A small protein binding this site on a phosphoribosyltransferase domain-containing protein from Kribbella faced a mixed surface of strands, loops and short stretches of helix. Charged and polar groups lay among small nonpolar patches, so the binder had to bury surface while replacing the hydrogen bonds those groups made with water. Every structure and binding effect described here was computed, and none was measured.

Target sequence: MGSLYDVTPTVVVGPVSRGALVGALTAAALGVGFVEMRKNQAPATDSDRWVQRTTAPDYRDRHVVFGFRRDLVRAGDRVLLVDDWADTGATAVTARQLVEDSGAQWIGAACIVDALTDARLRHDLPLRALLNVRTL

Starting 65-residue minibinder: HYRLEYKPTPDNYAKVILYKESGTEVLNVSLPIPPSDKPYVFRFIVDGKEYELIVDKNGNVTLKQ

This is the structural model for those sequences.
């Protein structure tokens, strides 16, 4: 897993719900800490303890607030995002922004299912599939 | 009265902090800046109260109540 990227992770971040399960399993396999990324309609109420960003409203004026605890991702950390599914890449892009807001280093994203249609974004993140016959 | 602080950032977001008169933080979050003249409207429910924040293409943020 670490060999898919030039830098070994110190922390795995996984968005609630299924991403957190896959992320925690990945963190355990790598021997590193796991941090859950909150996904909600409103910012956390103890906001000085969180770093948070909101997605752009969709065509139905819906938005999502992503965040994680400030004290769990620190300067000096090298962060890998692990999720189950990627289609638009919005979760991964927001996670990168939050990691950079925390002063930590973003390594990239790994997903079980890579359904991302934007090839430029896949390269720039980068985003890679977790499951193939050679790694699992 | 609420006190609203906001600052546009180079990544096309605005960092927004809303305080009560007491100085208590109500919310602290980055909101995306719209790419067009149509503003974004964000509605958050925090402790049972609804807050409506409007972000324009210039990164100006207003609280509507």
């Amino acid at each position: 897993m670490g060999s898919l990227y030039d830098v070994t992770p110190t922390v795995v971040v996984g968005p609630v719900s299924r991403g957190a399960l896959v992320g925690a399993l990945t963190a355990a396999a790598l021997g590193v800490g796991f941090v859950e990324m909150r996904k909600n309609q409103a910012p956390a109420t103890d906001s000085d303890r969180w770093v948070q960003r909101t997605t752009a409203p969709d065509y139905r004026d819906r938005h999502v607030v992503f965040g994680f605890r400030r004290d769990l991702v620190r300067a000096g950390d090298r962060v890998l995002l692990v999720d189950d599914w990627a289609d638009t890449g919005a979760t991964a892009v927001t996670a990168r922004q939050l990691v950079e807001d925390s002063g930590a280093q973003w390594i990239g994203a790994a997903c079980i299912v890579d359904a991302l249609t934007d090839a430029r974004l896949r390269h720039d993140l980068p985003l890679r599939a977790l499951l193939n016959v050679r790694t699992l | 009265h609420y006190r609203l602080e906001y600052k546009p950032t180079p990544d096309n977001y605005a960092k927004v902090i809303l305080y009560k008169e007491s100085g208590t933080e109500v919310l602290n979050v980055s909101l995306p800046i719209p790419p067009s003249d149509k503003p974004y409207v964000f509605r958050f429910i925090v402790d049972g109260k609804e807050y409506e924040l409007i972000v324009d293409k210039n990164g100006n943020v207003t609280l509507k109540q």

In the starting model, the binder's third strand paired through S30 with the backbone of target Q52 and T54. Aromatic residues on its fourth strand lay against target P43, P57 and H63, and binder D11 formed a salt bridge with target R53. All mutations below were made in the binder, each round starting from the best design so far and being compared with it.

Round 1 introduced H1E, K15R, Y40W and E52K. Of the old residues, only Y40 held a steady contact, against target A56 and P57. The set was computed to be favorable and became the best design so far. W40 covered the same patch with a larger ring, R15 brushed target V51 and D101, and binder E1 and K52 stayed clear. Binder N28 now paired with the backbone of target Q52, and binder R43 engaged target P43 and H63. Broader coverage of the proline may have helped, but no mutation was isolated.

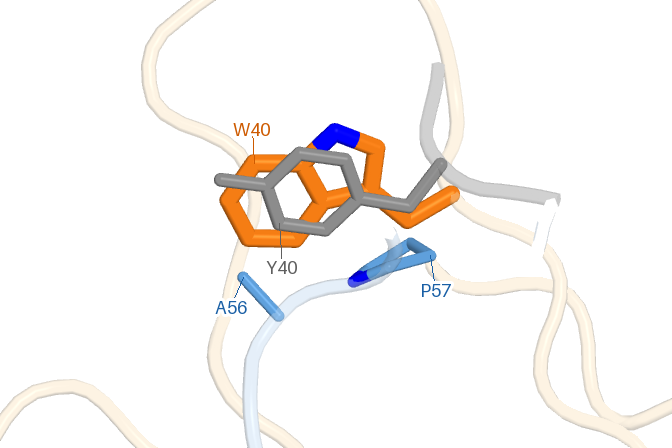
Y40W beside target A56 and P57, with the old side chain gray, the new one orange and target residues blue. Throughout, dashed lines are the polar contacts of just the one model drawn; the text counts only contacts that most of the models share.

Round 2 tried R15N and L31N, where R15 had grazed target V51 and D101, and L31 target T54. The result was a large predicted loss, and the binder could not be placed reliably. Asparagine lacked arginine's reach and charge, and may have been too polar to replace a strand leucine.

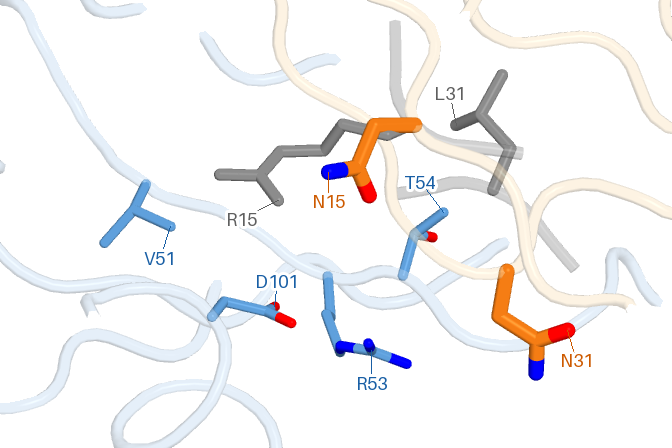
R15N and L31N laid onto the earlier pose, near target V51, R53, T54 and D101.

Round 3 combined R15Y, V26A, R43G and D47E. R43 had rested on target P43 and hydrogen-bonded to target D61 and H63. R15 lightly touched target V51 and D101, V26 skimmed target S47, and D47 was free. This was computed to be strongly unfavorable. G43 kept only the backbone bond to target H63, the other new residues made no lasting contact, and binder I45 lost its pairing with target A44. Glycine's flexibility may have loosened the fourth strand.

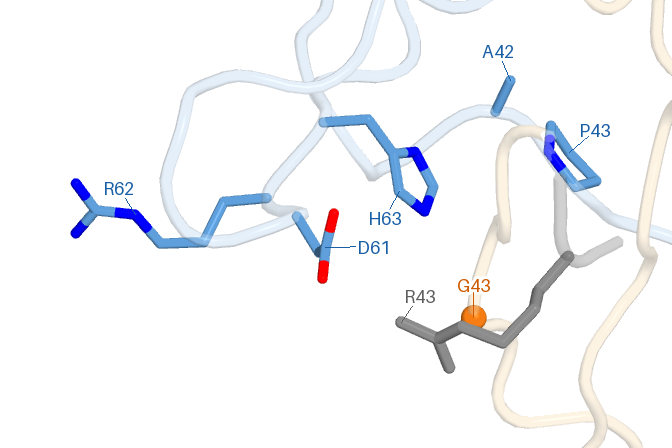
R43G near target P43, D61 and H63.

Round 4 made E25N, L27F, N28A and F44Y. E25 had formed a salt bridge with target R70, L27 and N28 had met target Q52, and F44 had lain against target A44, H63 and V65. Predicted binding was essentially unchanged, and the mutations were not kept. In a shifted pose, N25 hydrogen-bonded to target S47 and D48, F27 reached target P43, and A28 retained a backbone bond to target Q52. Y44 stayed on target H63 and V65 and bonded to target T54. These additions may have offset the lost salt bridge and binder I45's lost pairing.

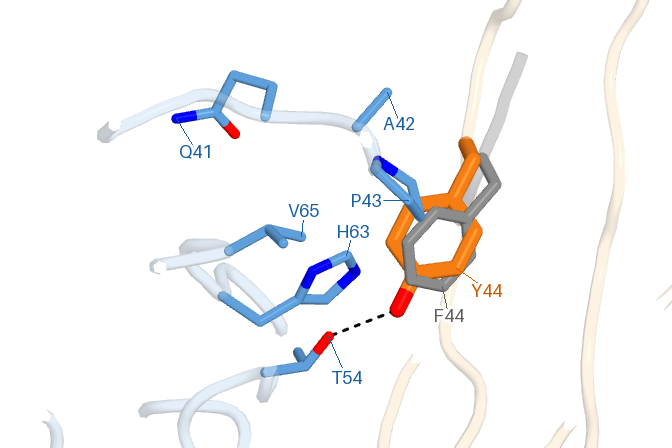
F44Y near target P43, T54, H63 and V65, with the old binder laid onto the new pose.

In round 5, R15E, E25K, F42M and I45M were applied. R15 had been near target D101, E25 bridged to target R70, F42 sat against target T54, P57 and H63, and I45 lay along target P43 to T45. A large predicted loss followed. The pose moved: M42 left target P57, M45 only grazed target T45, K25 leaned on target D48, and E15 touched nothing. Flexible methionines probably fitted less snugly, and target D101 may have repelled the new glutamate.

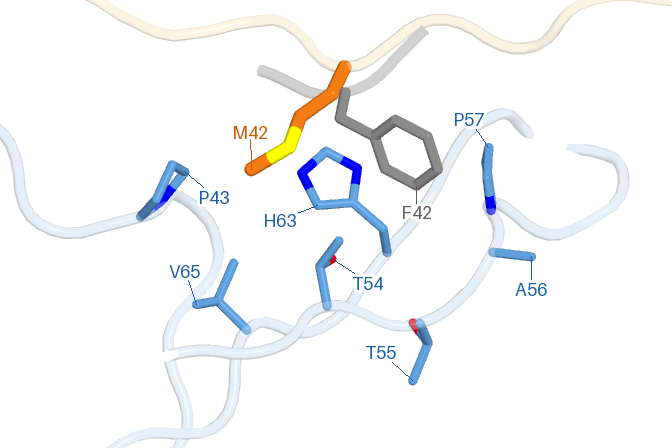
F42M among target P43, T54, P57 and H63.

Round 6 brought D11R, L31I, F42V and R43L. These replaced the salt bridge to target R53, a light touch on target T54, the ring beside target P57 and H63, and the arginine that bonded to target D61. The combination was computed to be highly unfavorable, with no trustworthy pose. Like charges facing each other at target R53 and a gap left by the smaller valine were both plausible causes.

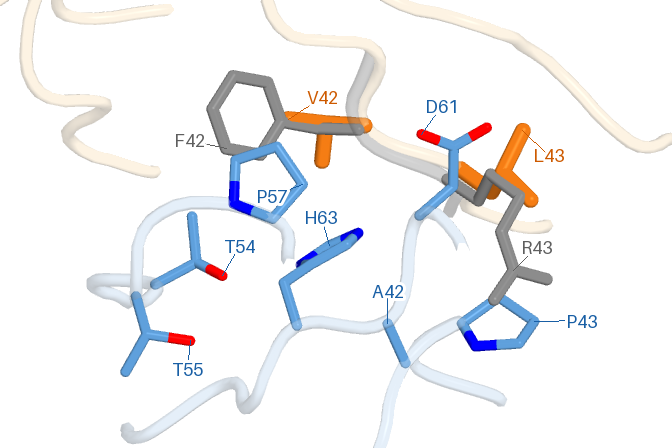
R43L and F42V laid onto the earlier pose, near target P43, T54, P57, D61 and H63.

Round 7 paired E25T with R43Y, changing the residues that bonded to target R70 and D61, respectively. The pair gave a predicted loss. T25 rested against target D48, while Y43 kept the backbone bond to target H63 but neither side-chain contact, with target P43 or D61. Since round 4 had tolerated losing the salt bridge, R43Y was the likelier cause, though it was not tested alone.

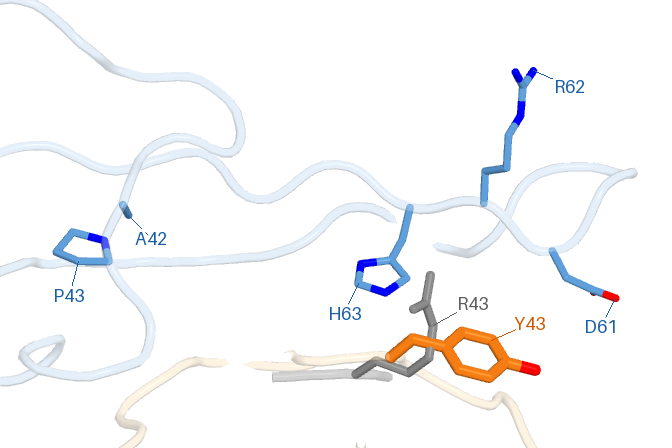
R43Y near target P43, D61 and H63.

Round 8 tested D11E, E25W, V29T and D47N. D11 and E25 had bridged to target R53 and R70, V29 had lain against target Q52, and D47 had no partner. The calculation was strongly unfavorable and left the binding pose uncertain. Threonine's hydroxyl may have suited the nonpolar valine's place poorly, but the cause could not be assigned.

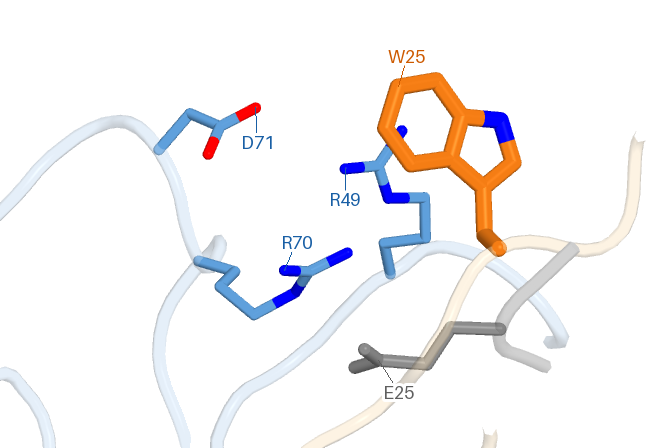
E25W laid onto the earlier pose, near target R49, R70 and D71.

Round 9 exchanged two arginines through R15K and R43M. The first had skimmed target V51 and D101, and the second had engaged target P43, D61 and H63. The predicted loss was large. K15 made no persistent contact, M43 only brushed target A42, P43 and H63, and binder F44 came away from target H63 and V65. Methionine offered length without arginine's hydrogen-bond donors, which may have helped seat this strand.

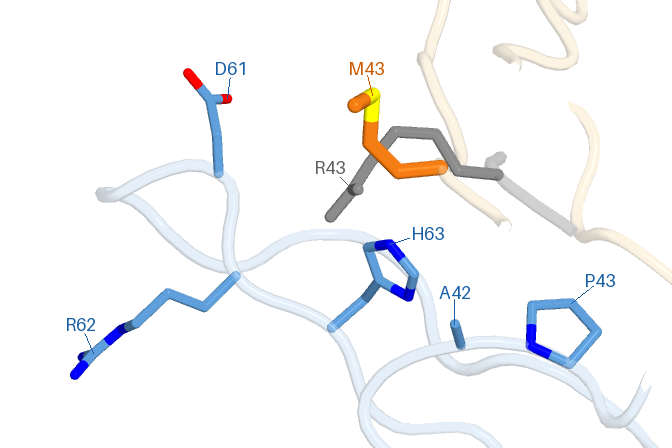
R43M near target A42, P43, D61 and H63.

Round 10 rewrote the third strand with V29T, S30L and L31R, and added R43V. The old strand residues had run along target Q52 to T54, and R43 had reached target P43, D61 and H63. These mutations were computed to be very unfavorable, and no dependable complex emerged. A bulky leucine in place of serine could have crowded the backbone pairing, among other possibilities.

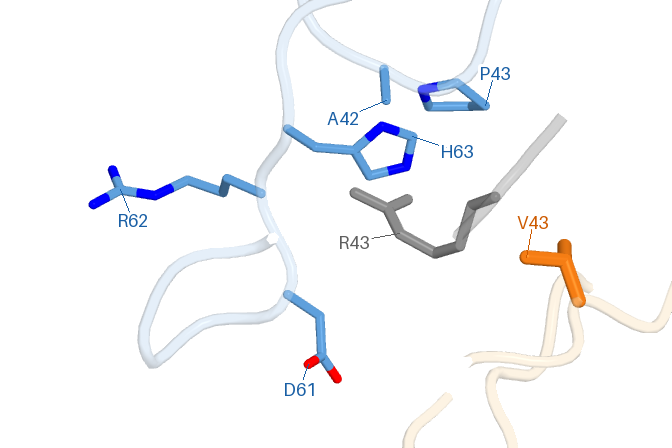
R43V laid onto the earlier pose, near target P43, D61 and H63.

Round 11 made T24E and E25W in a loop where T24 had been free and E25 had bridged to target R70. This produced a predicted gain and became the best design so far. W25 lay against target D48, V51 and R70, with a backbone hydrogen bond to the last, which binder E24 also grazed. Binder R15 and S30 engaged target D101. The broad indole probably buried enough surface to outweigh an exposed salt bridge. E25W had also been in round 8, suggesting that its companions caused that loss.

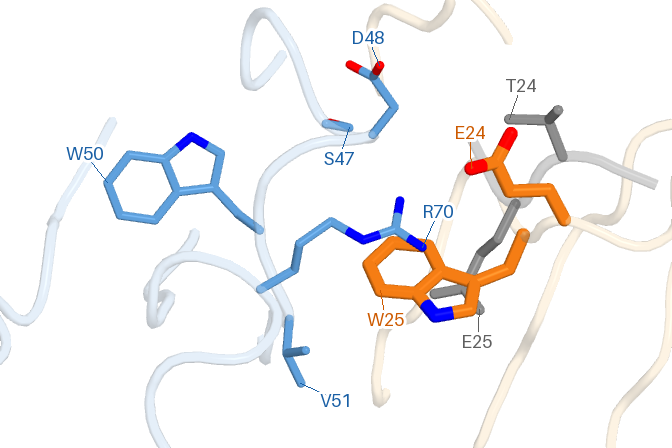
E25W and T24E beside target D48, W50, V51 and R70.

Round 12 introduced V41T and F44I. V41 had lightly touched target P57, D61 and H63, while F44 had covered target H63 and V65. The outcome was a steep predicted loss. T41 lost contact, I44 merely skimmed target S47, and binder F42 slipped off target P57. Because tyrosine had been tolerated at binder position 44, that spot appeared to need an aromatic ring's reach.

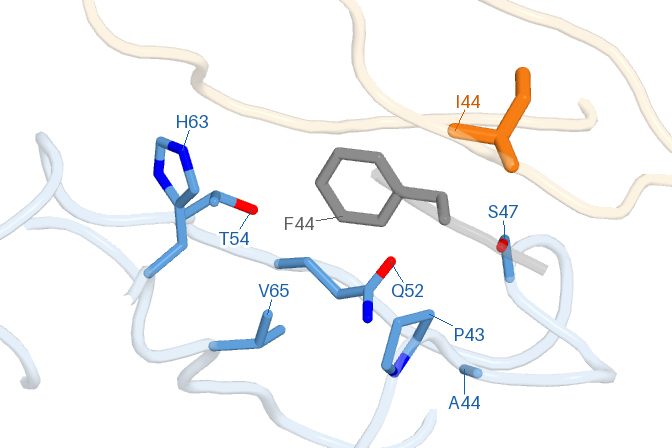
F44I near target S47, H63 and V65.

Round 13 tried R15L and R43K. By then R15 formed a salt bridge with target D101, and R43 bonded to target A42 and H63 while resting on target P43. The pair was computed to be strongly unfavorable, with the binder's placement unresolved. Leucine could not form the salt bridge, and lysine's charge may not have substituted for arginine's flat hydrogen-bonding group.

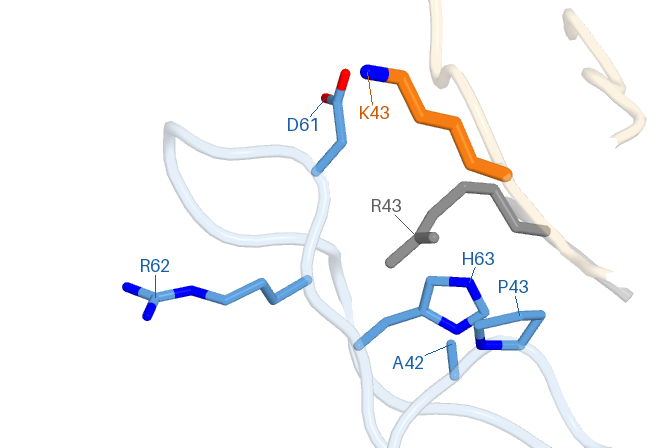
R43K laid onto the earlier pose, near target A42, P43 and H63.

Round 14 combined Y13F with R15L, altering the ring against target R53 and the salt bridge to target D101. A large predicted loss resulted, without a credible pose. R15L was shared with round 13, which pointed toward the lost charge pair, although removing tyrosine's hydroxyl may also have mattered.

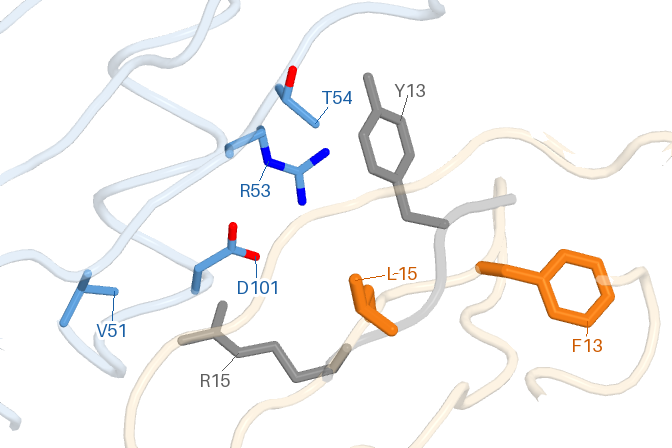
R15L and Y13F laid onto the earlier pose, near target V51, R53 and D101.

Round 15 applied V29T and I45Q. V29 had rested on target Q52, and I45 had lain against target P43 and T45 while pairing with the backbone of target A44 and S47. This was computed to be highly unfavorable. T29 made only glancing contacts, Q45 kept target T45 and S47 but lost target P43 and A44, and binder R43 lost its hold. Polar replacements seemed to weaken the packing that supported these strands.

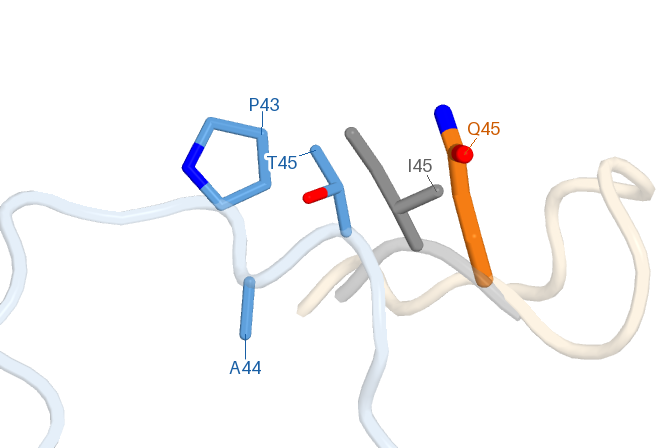
I45Q beside target P43, A44 and T45.

In round 16, R15S and W40K replaced the partner of target D101 and the ring over target A56 and P57. The predicted loss was severe, and the model settled on no reliable arrangement. Serine was probably too short to reach the aspartate, and lysine offered no flat face to the proline.

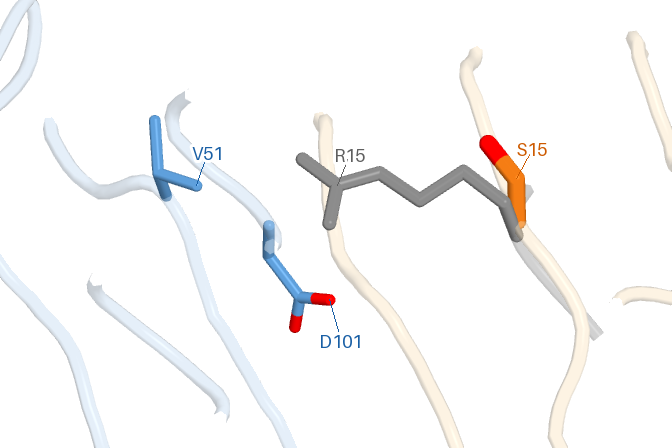
R15S laid onto the earlier pose, near target V51 and D101.

Round 17 made W40Y and F42H, changing the rings that together covered target T54, A56, P57 and H63. They were computed to be strongly unfavorable. Y40 left target A56 and hydrogen-bonded to target T54 and H63, while H42 just grazed target T54 and V65. Binder P32 lost target T54 and T55. The new polar bonds apparently did not repay the lost packing.

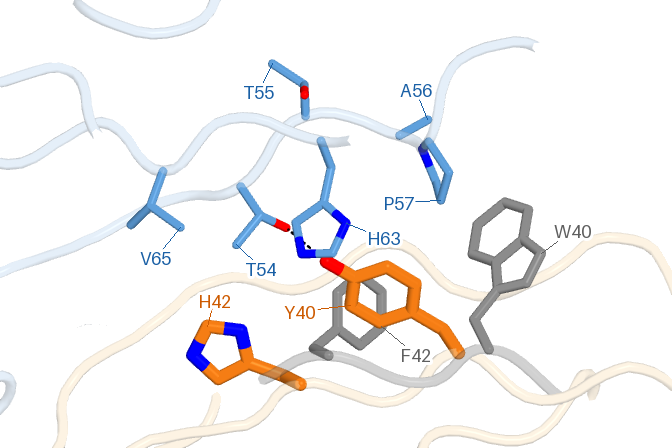
W40Y and F42H among target T54, A56, P57, H63 and V65.

Round 18 tested N12G and F42Y. N12 had no lasting partner, and F42 sat against target T54, P57 and H63. The pair was computed to be favorable and became the best design so far. Y42 kept the same neighbors, G12 made no contact, and binder S30 lost its hydrogen bond to target D101. The contacts did not explain the gain.

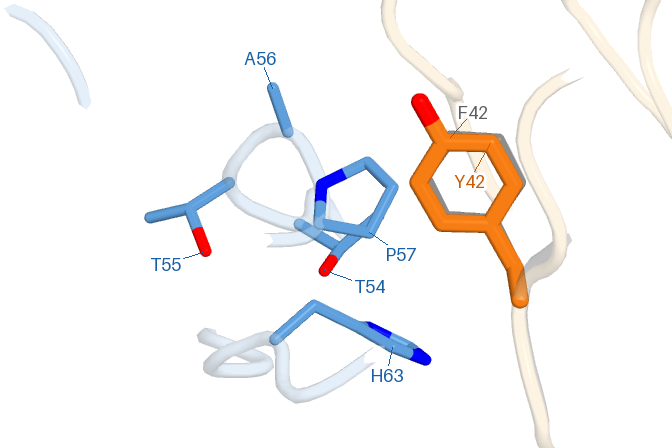
F42Y beside target T54, P57 and H63.

Round 19 introduced W25L, W40I, Y42L and I45R. W25 had spread over target D48, W50, V51 and R70, the other two rings had flanked target P57, and I45 had run along target P43 to S47. A large predicted loss came with a shifted pose. L25 retained only target D48, I40 only target P57, L42 moved toward target P43, and R45 scarcely reached target T45. Greasy but smaller side chains seemed unable to cover what the rings had.

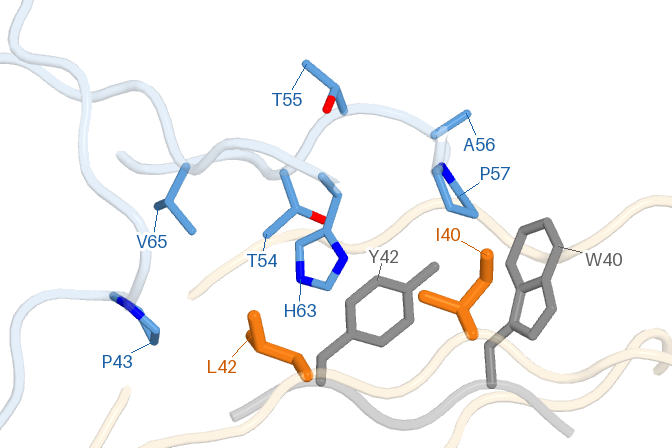
Y42L and W40I near target P43, T54, A56, P57 and H63.

The round 18 design was the best overall, carrying H1E, N12G, K15R, T24E, E25W, Y40W, F42Y and E52K. It showed a large predicted gain over the start, with a confidently modelled interface.

Final sequence: EYRLEYKPTPDGYARVILYKESGEWVLNVSLPIPPSDKPWVYRFIVDGKEYKLIVDKNGNVTLKQ

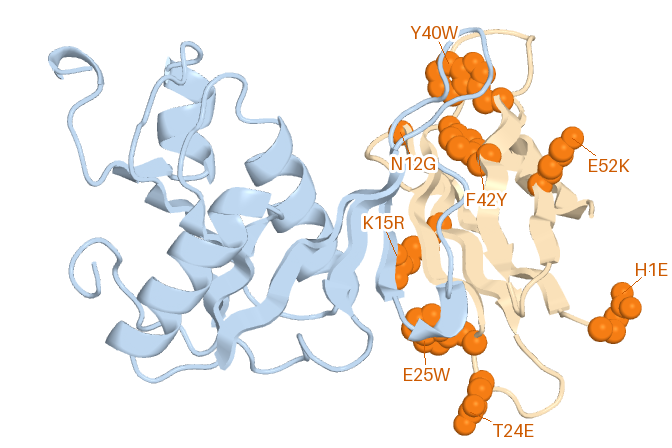
The final complex, with the target pale blue, the binder pale orange and side chains that differ from the start as orange spheres.

For this target, the predictions favored backbone pairing supported by broad side chains. Binder V26, N28 and S30 paired with target D48, Q52 and T54, while binder R43 and I45 bonded along target A42, A44, S47 and H63. Aromatic residues were preferred on either side: tryptophan at binder position 25 against target D48, W50, V51 and R70, tryptophan at 40 over target A56 and P57, tyrosine or phenylalanine at 42 against target T54, P57 and H63, and a similar ring at 44 against target H63 and V65.

The favored designs also kept binder D11 opposite target R53, arginine at binder position 15 opposite target D101, arginine at 43, and branched nonpolar residues at 29 and 45. The predictions argued against shrinking the rings, making those nonpolar positions polar, or replacing either arginine, even with lysine. Because mutations always came in groups, these preferences were inferred from recurring patterns and remained unproven for any single position.